Substitutions in an antibody Fv against a non-heme iron oxygenase ferredoxin subunit

The target was the non-heme iron oxygenase ferredoxin subunit of an unclassified Mesorhizobium.

Target sequence: MANEKWVEAVGITDVPVDDVVRWDHEGLSYAIYRLGGDEFFASSNICTHEHAYLSEGFLEHGVIECPRHSGRFDVRTGDPLGAPVCDAVKIFPVKVENGSVFVQVEG

Starting Fv, each chain numbered sequentially: VH: EVQLVESGGGLVQPGGSLRLSCAASGFTYGFYIQHWVRQAPGKGLEWVASIRSNSGITSYADSVKGRFTISADTSKNTAYLQMNSLRAEDTAVYYCARKDKPLYGDTSLNKEYWGQGTLVTVSS VL: DIQMTQSPSSLSASVGDRVTITCRASQSIDNYLAWYQQKPGKAPKLLIYSASYLQSGVPSRFSGSRSGTDFTLTISSLQPEDFATYYCQQRDSYPYTFGQGTKVEIK

Every structure and every effect on binding described here came from computation, not from experiment.

1. Light Y32L and Y53R replaced tyrosines that lay against the target's His61 and Val17, respectively. Predicted binding was greatly reduced, and the starting design remained the incumbent. No reliable bound arrangement emerged. One or both rings may have supplied a flat packing surface that the replacements could not.

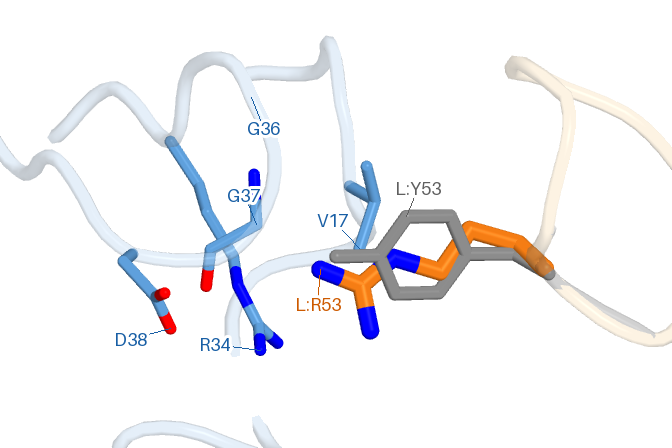
Light Y53R, overlaid on the earlier design's pose, near target Val17, Arg34 and Asp38, with the old side chain gray, the new orange and target residues blue. Dashes in these pictures mark polar contacts in a single prediction; the text counts only contacts that most of the models share.

2. Heavy Y29R and I57Y altered residues in CDR-H1 and CDR-H2 that had no consistent contact with the target. The predicted effect was strongly negative. The Fv could not be placed with confidence, and the original contacts offered no explanation.

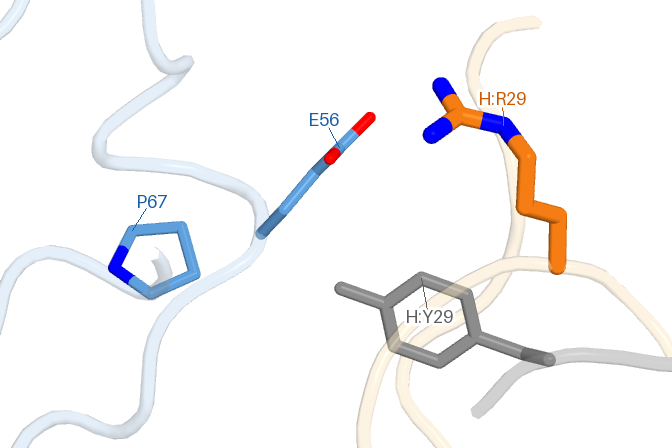
Heavy Y29R with target Glu56 and Pro67.

3. Light N31Y enlarged a residue that only grazed target Asp18 and Gly36, while light R91K changed one whose backbone hydrogen-bonded to target His61. Predicted binding was much stronger, and this design became the incumbent. Light Tyr31 packed against Asp18 and Gly36, hydrogen-bonding to the former and to the backbone of the latter; light Lys91 kept the backbone bond. Tyrosine's reach and hydroxyl plausibly suited this polar patch, although neither substitution was tested alone.

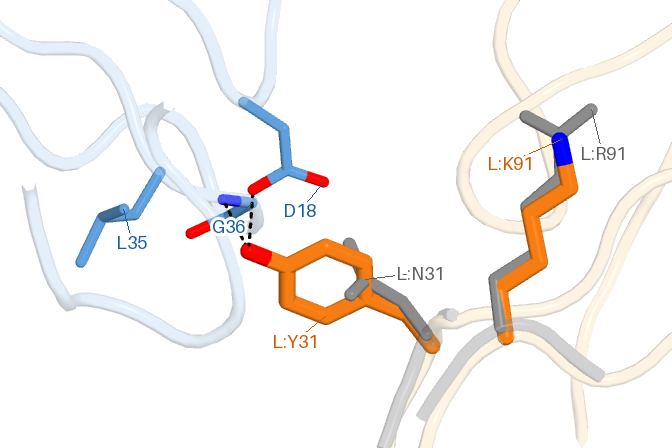
Light N31Y and R91K with target Asp18, Leu35 and Gly36.

4. Heavy K99P put proline in place of a CDR-H3 lysine that rested on target Phe58. Predicted binding fell sharply. The proline still touched Phe58, but heavy Lys101 left that ring and bonded to the backbone of target Ser55. Proline's rigidity may have distorted the loop, and it also removed a positive charge facing an acidic surface.

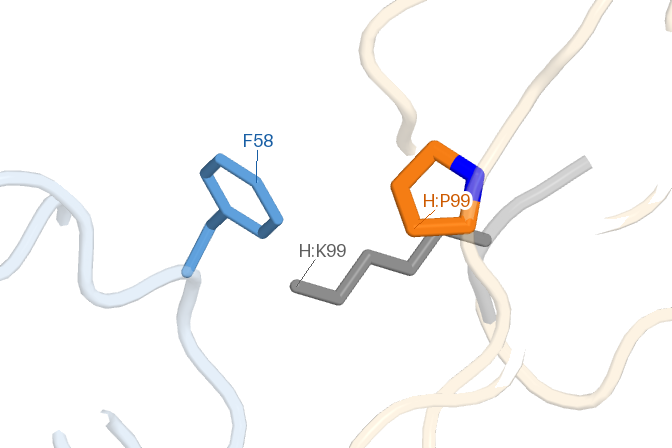
Heavy K99P with target Phe58.

5. Heavy F31L replaced a ring spanning target Gly57, Phe58, Glu65 and Pro67, and light Y53R replaced the tyrosine on target Val17. Together they left predicted binding much weaker. The leucine no longer reached Glu65, and the arginine, though still on Val17, lay near target Arg34. Lost packing and charge repulsion could both have contributed.

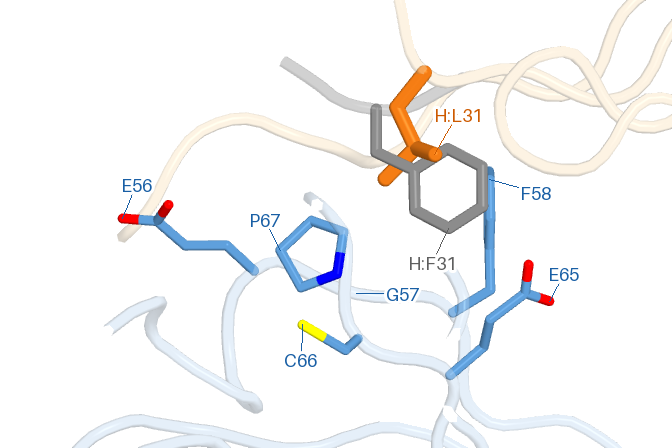
Heavy F31L with target Gly57, Phe58, Glu65 and Pro67.

6. Heavy R52K exchanged the CDR-H2 arginine that formed salt bridges with target Glu60 and Glu65. Predicted binding was reduced. Lysine retained both bridges and touched target Phe58, but heavy Asn54 lost its hydrogen bonds to target Glu65 and the Cys66 backbone. Charge alone seemed insufficient: arginine's broader guanidinium group may have organized the surrounding network better.

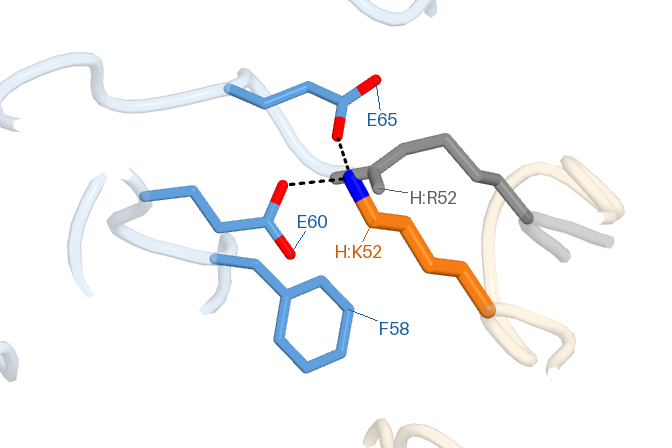
Heavy R52K with target Phe58, Glu60 and Glu65.

7. Heavy L109G removed a CDR-H3 side chain that packed against target Pro16 and Asp19. The predicted effect was positive, making this the incumbent. Glycine hardly touched either residue, and heavy Tyr104 left target Arg22. However, heavy Lys99 gained a salt bridge to target Glu60, heavy Lys101 bonded to the Gly57 backbone, and heavy Asn110 reached Phe58. A more flexible loop may have settled more favorably.

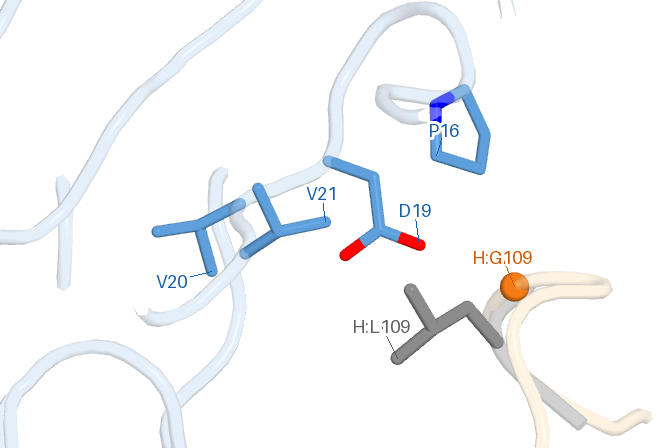
Heavy L109G with target Pro16, Asp19 and Val21.

8. Heavy S108Y enlarged a residue that brushed target Pro16, and light Y31S shortened the tyrosine bonded to target Asp18 and Gly36. Predicted binding was far weaker. Heavy Tyr108 packed on target Val21, but light Ser31 made no lasting contact, and the bridge from heavy Lys99 to Glu60 disappeared. Serine was probably too short for its site, though the added heavy-chain bulk may have shared responsibility.

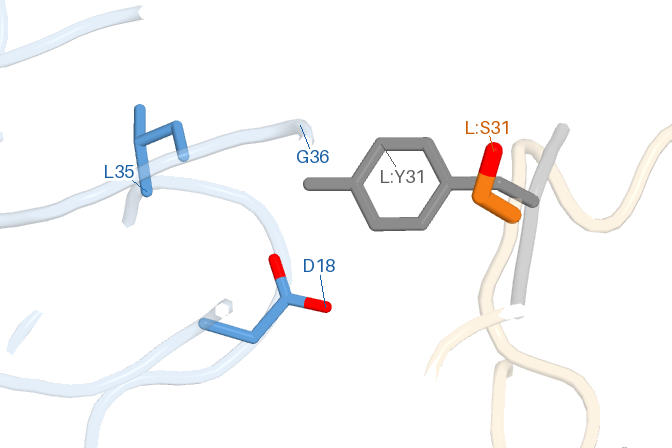
Light Y31S with target Asp18, Leu35 and Gly36.

9. Heavy N54Y and light S50H replaced small hydrogen-bonding residues: the asparagine engaged target Glu65 and the Cys66 backbone, the serine target Asp18. The pair had a large negative predicted effect. Heavy Tyr54 lay on target Pro67 and light His50 on Val17 and Asp18, without the original bonds, and heavy Lys99 again lost Glu60. Ring packing apparently made a poor exchange for well-placed polar groups.

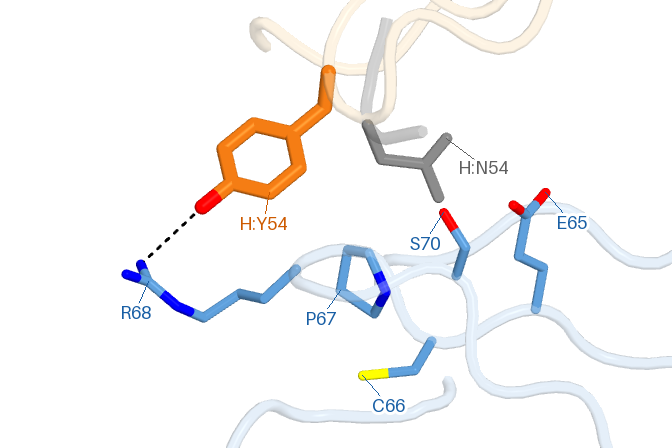
Heavy N54Y with target Glu65, Cys66 and Pro67.

10. Light Y49R changed a framework tyrosine on target Val17, and light Y96E a CDR-L3 tyrosine that skimmed target His61. Predicted binding was essentially unchanged, and design 7 stayed the incumbent. The arginine hydrogen-bonded to the Val17 backbone, the glutamate found no steady partner, and light Tyr53 reached target Pro16. The new contacts may have offset the lost packing.

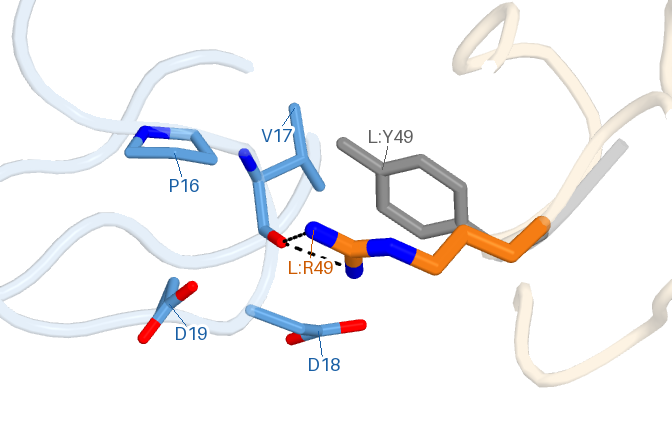
Light Y49R with target Pro16, Val17 and Asp18.

11. Heavy N54E put an acid in place of the amide bonded to target Glu65 and Cys66, while light Y53W enlarged the ring on target Val17. Predicted binding was weaker. Tryptophan kept Val17 and added target Arg34, whereas glutamate lost the bonds and lay against target Arg68. A carboxylate cannot ordinarily donate hydrogen bonds as asparagine does, which made heavy position 54 the likelier cause.

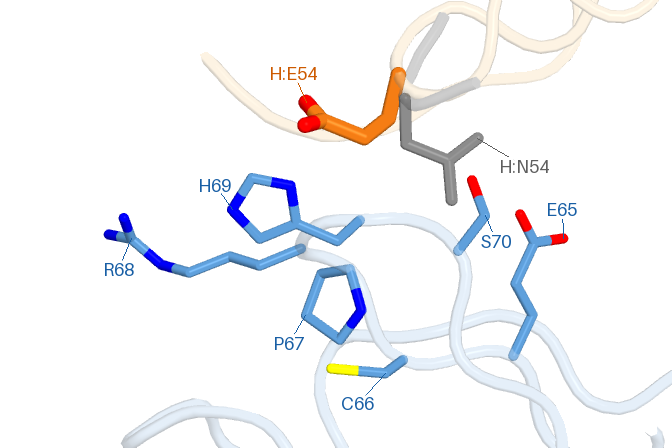
Heavy N54E with target Glu65, Cys66 and Arg68.

12. Heavy F31L shrank the ring covering target Gly57, Phe58, Glu65 and Pro67, and light Y31N restored the original asparagine opposite target Asp18 and Gly36. A large reduction in predicted binding followed. Leucine held only Phe58 and Pro67, asparagine merely grazed Gly36 and Gly37, and heavy Lys99 and Asn110 lost contacts too. Both smaller residues probably left their sites underfilled.

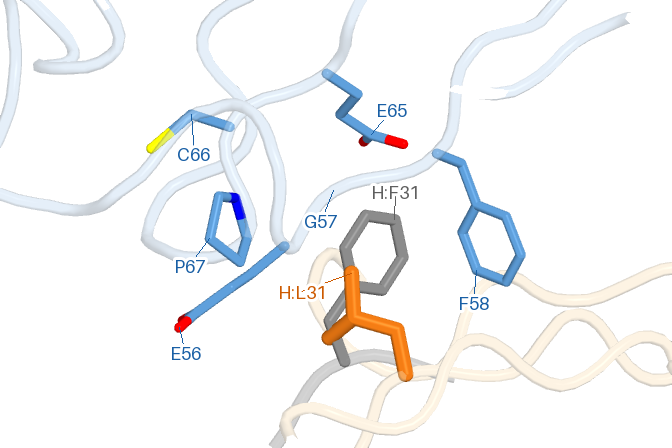
Heavy F31L with target Gly57, Phe58, Glu65 and Pro67.

13. Heavy D106N neutralized an aspartate with no stable target contact, and heavy G109L returned leucine to the position just touching target Pro16 and Asp19. Predicted binding improved, and this design became the incumbent. Heavy Asn106 packed on target Arg22, Leu109 regained Pro16, and Asn110 bonded to the Asp18 backbone and packed on Asp19. Only D106N separated this design from design 3, so that substitution appeared beneficial, perhaps by removing negative charge near an acidic target.

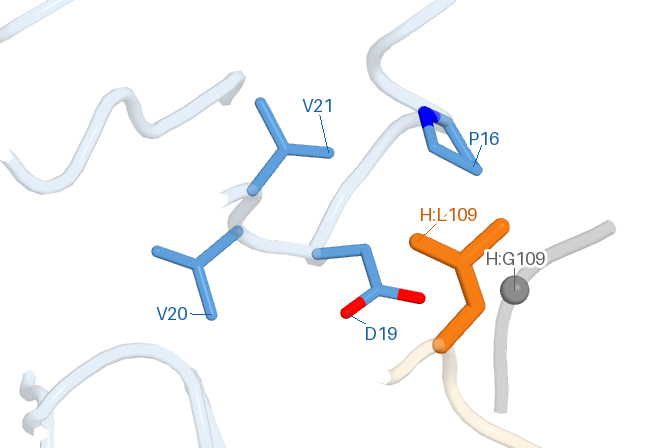
Heavy G109L with target Pro16, Asp19 and Val21.

14. Heavy S55N lengthened a CDR-H2 residue in glancing contact with target Glu65 and Ser70. Predicted binding was greatly reduced. Asparagine hydrogen-bonded to both, but the salt bridge between heavy Lys99 and target Glu60 was lost. The new bonds may have come at the cost of a shifted fit, although the contacts did not fully explain so large a decline.

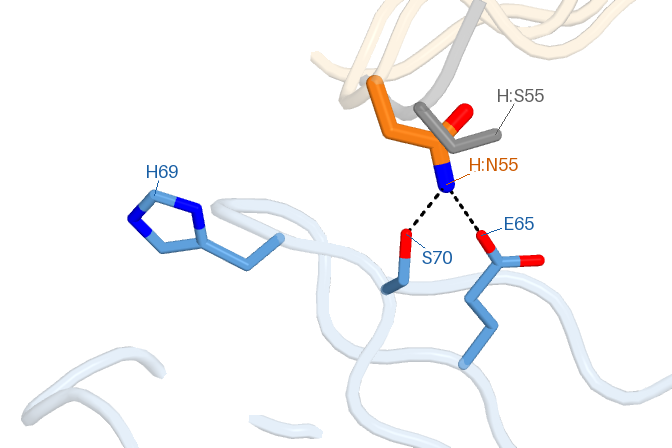
Heavy S55N with target Glu65, His69 and Ser70.

15. Light Y49W and Y53R replaced the tyrosines that both packed on target Val17. The predicted effect was strongly negative, and no dependable complex was obtained. Crowding by tryptophan or repulsion between the new arginine and target Arg34 might have been responsible; Y53R had also accompanied large losses in designs 1 and 5.

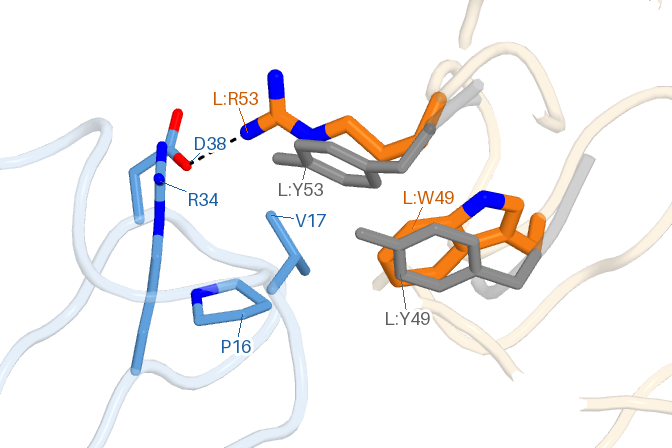
Light Y53R and Y49W with target Pro16, Val17, Arg34 and Asp38.

16. Heavy L109I altered the side chain on target Pro16, and heavy N110R replaced the asparagine engaging target Asp18 and Asp19. Predicted binding was reduced. Isoleucine kept Pro16. Arginine kept the backbone bond to Asp19 but gave up Asp18, reaching instead to target Phe58 and the backbones of Glu56 and Gly57. It may have intruded on heavy Lys101, which lost its packing on Gly57.

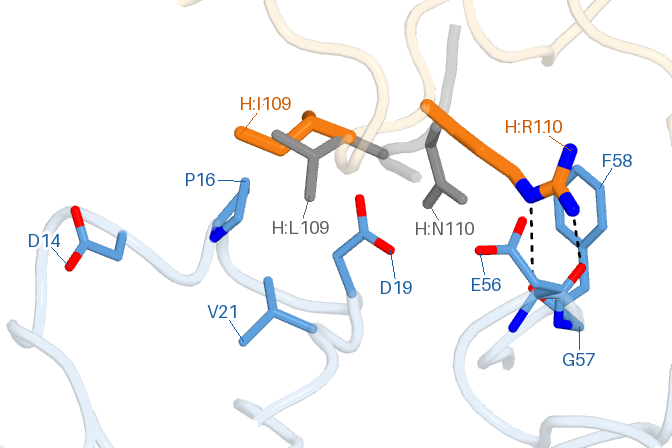
Heavy N110R and L109I with target Pro16, Asp19, Glu56, Gly57 and Phe58.

17. Heavy R52Y removed the arginine paired with target Glu60 and Glu65. Heavy K101L removed a lysine that paired with target Asp19 and lay along Glu56, Gly57 and Phe58. Predicted binding was much weaker, with no trustworthy placement of the Fv. Neither replacement could form a salt bridge, the likely reason for the decline.

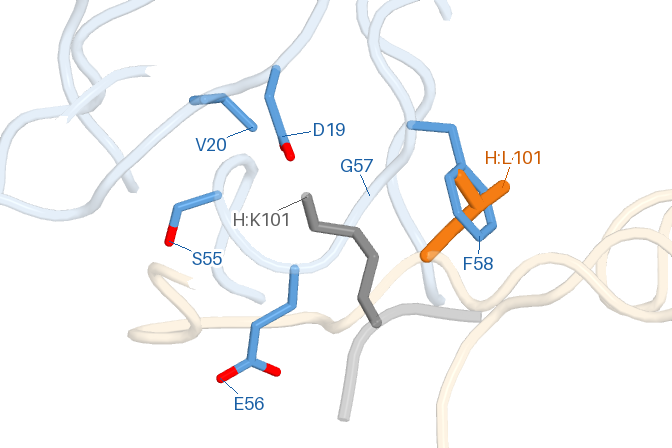
Heavy K101L, overlaid on the earlier design's pose, with target Asp19, Glu56, Gly57 and Phe58.

18. Heavy F31L and light Y31N were applied to the new incumbent, replacing the rings on the target's Phe58 and Asp18 patches, respectively. As in design 12, predicted binding dropped steeply. Leucine lost target Gly57 and Glu65, asparagine scarcely reached Asp18 and Gly36, and heavy Lys99 lost Glu60. The repetition supported a need for at least one of these rings.

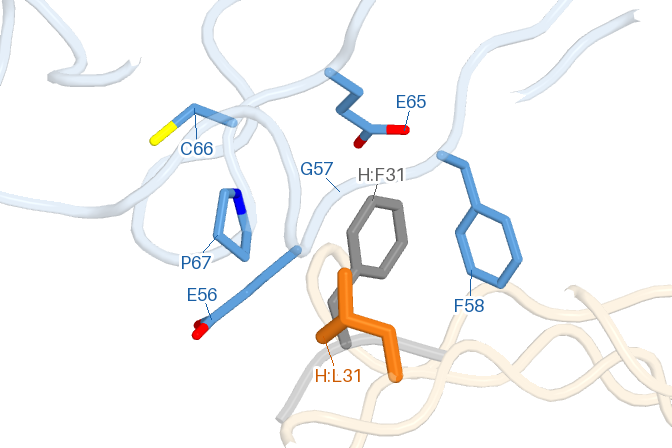
Heavy F31L with target Gly57, Phe58, Glu65 and Pro67.

Design 13 was the best overall, with a confidently modelled interface and much stronger predicted binding than the starting Fv. It carried light N31Y, light R91K and heavy D106N.

Final sequence: VH: EVQLVESGGGLVQPGGSLRLSCAASGFTYGFYIQHWVRQAPGKGLEWVASIRSNSGITSYADSVKGRFTISADTSKNTAYLQMNSLRAEDTAVYYCARKDKPLYGNTSLNKEYWGQGTLVTVSS VL: DIQMTQSPSSLSASVGDRVTITCRASQSIDYYLAWYQQKPGKAPKLLIYSASYLQSGVPSRFSGSRSGTDFTLTISSLQPEDFATYYCQQKDSYPYTFGQGTKVEIK

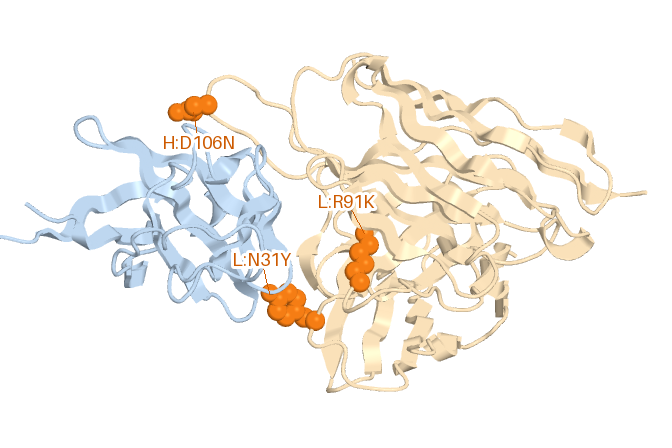
The final complex, with the target pale blue, the Fv pale orange and side chains that differ from the start as orange spheres.

The predictions favored a binder that met the target's acidic residues with precisely placed cations and hydrogen-bond donors. Heavy Arg52 paired with Glu60 and Glu65, heavy Lys99 with Glu60, and heavy Lys101 with Asp19. Small polar side chains suited heavy position 54, beside target Glu65, and light position 50, beside Asp18. Within CDR-H3, asparagine was favored at 106 and retained at 110, while 109 accommodated either leucine or glycine.

Aromatic rings supplied much of the packing: heavy Phe31 over the target's Phe58 and Pro67, light Tyr31 at Asp18 and Gly36, light Tyr32 at His61, and light Tyr53 at Val17. Most of this evidence came from paired substitutions, so individual contributions remained uncertain. The predictions argued against shrinking these rings, placing arginine near target Arg34, removing the salt-bridging cations, introducing proline at heavy 99, or enlarging heavy 54 and 55. A new contact was of little predicted value when established ones were lost with it.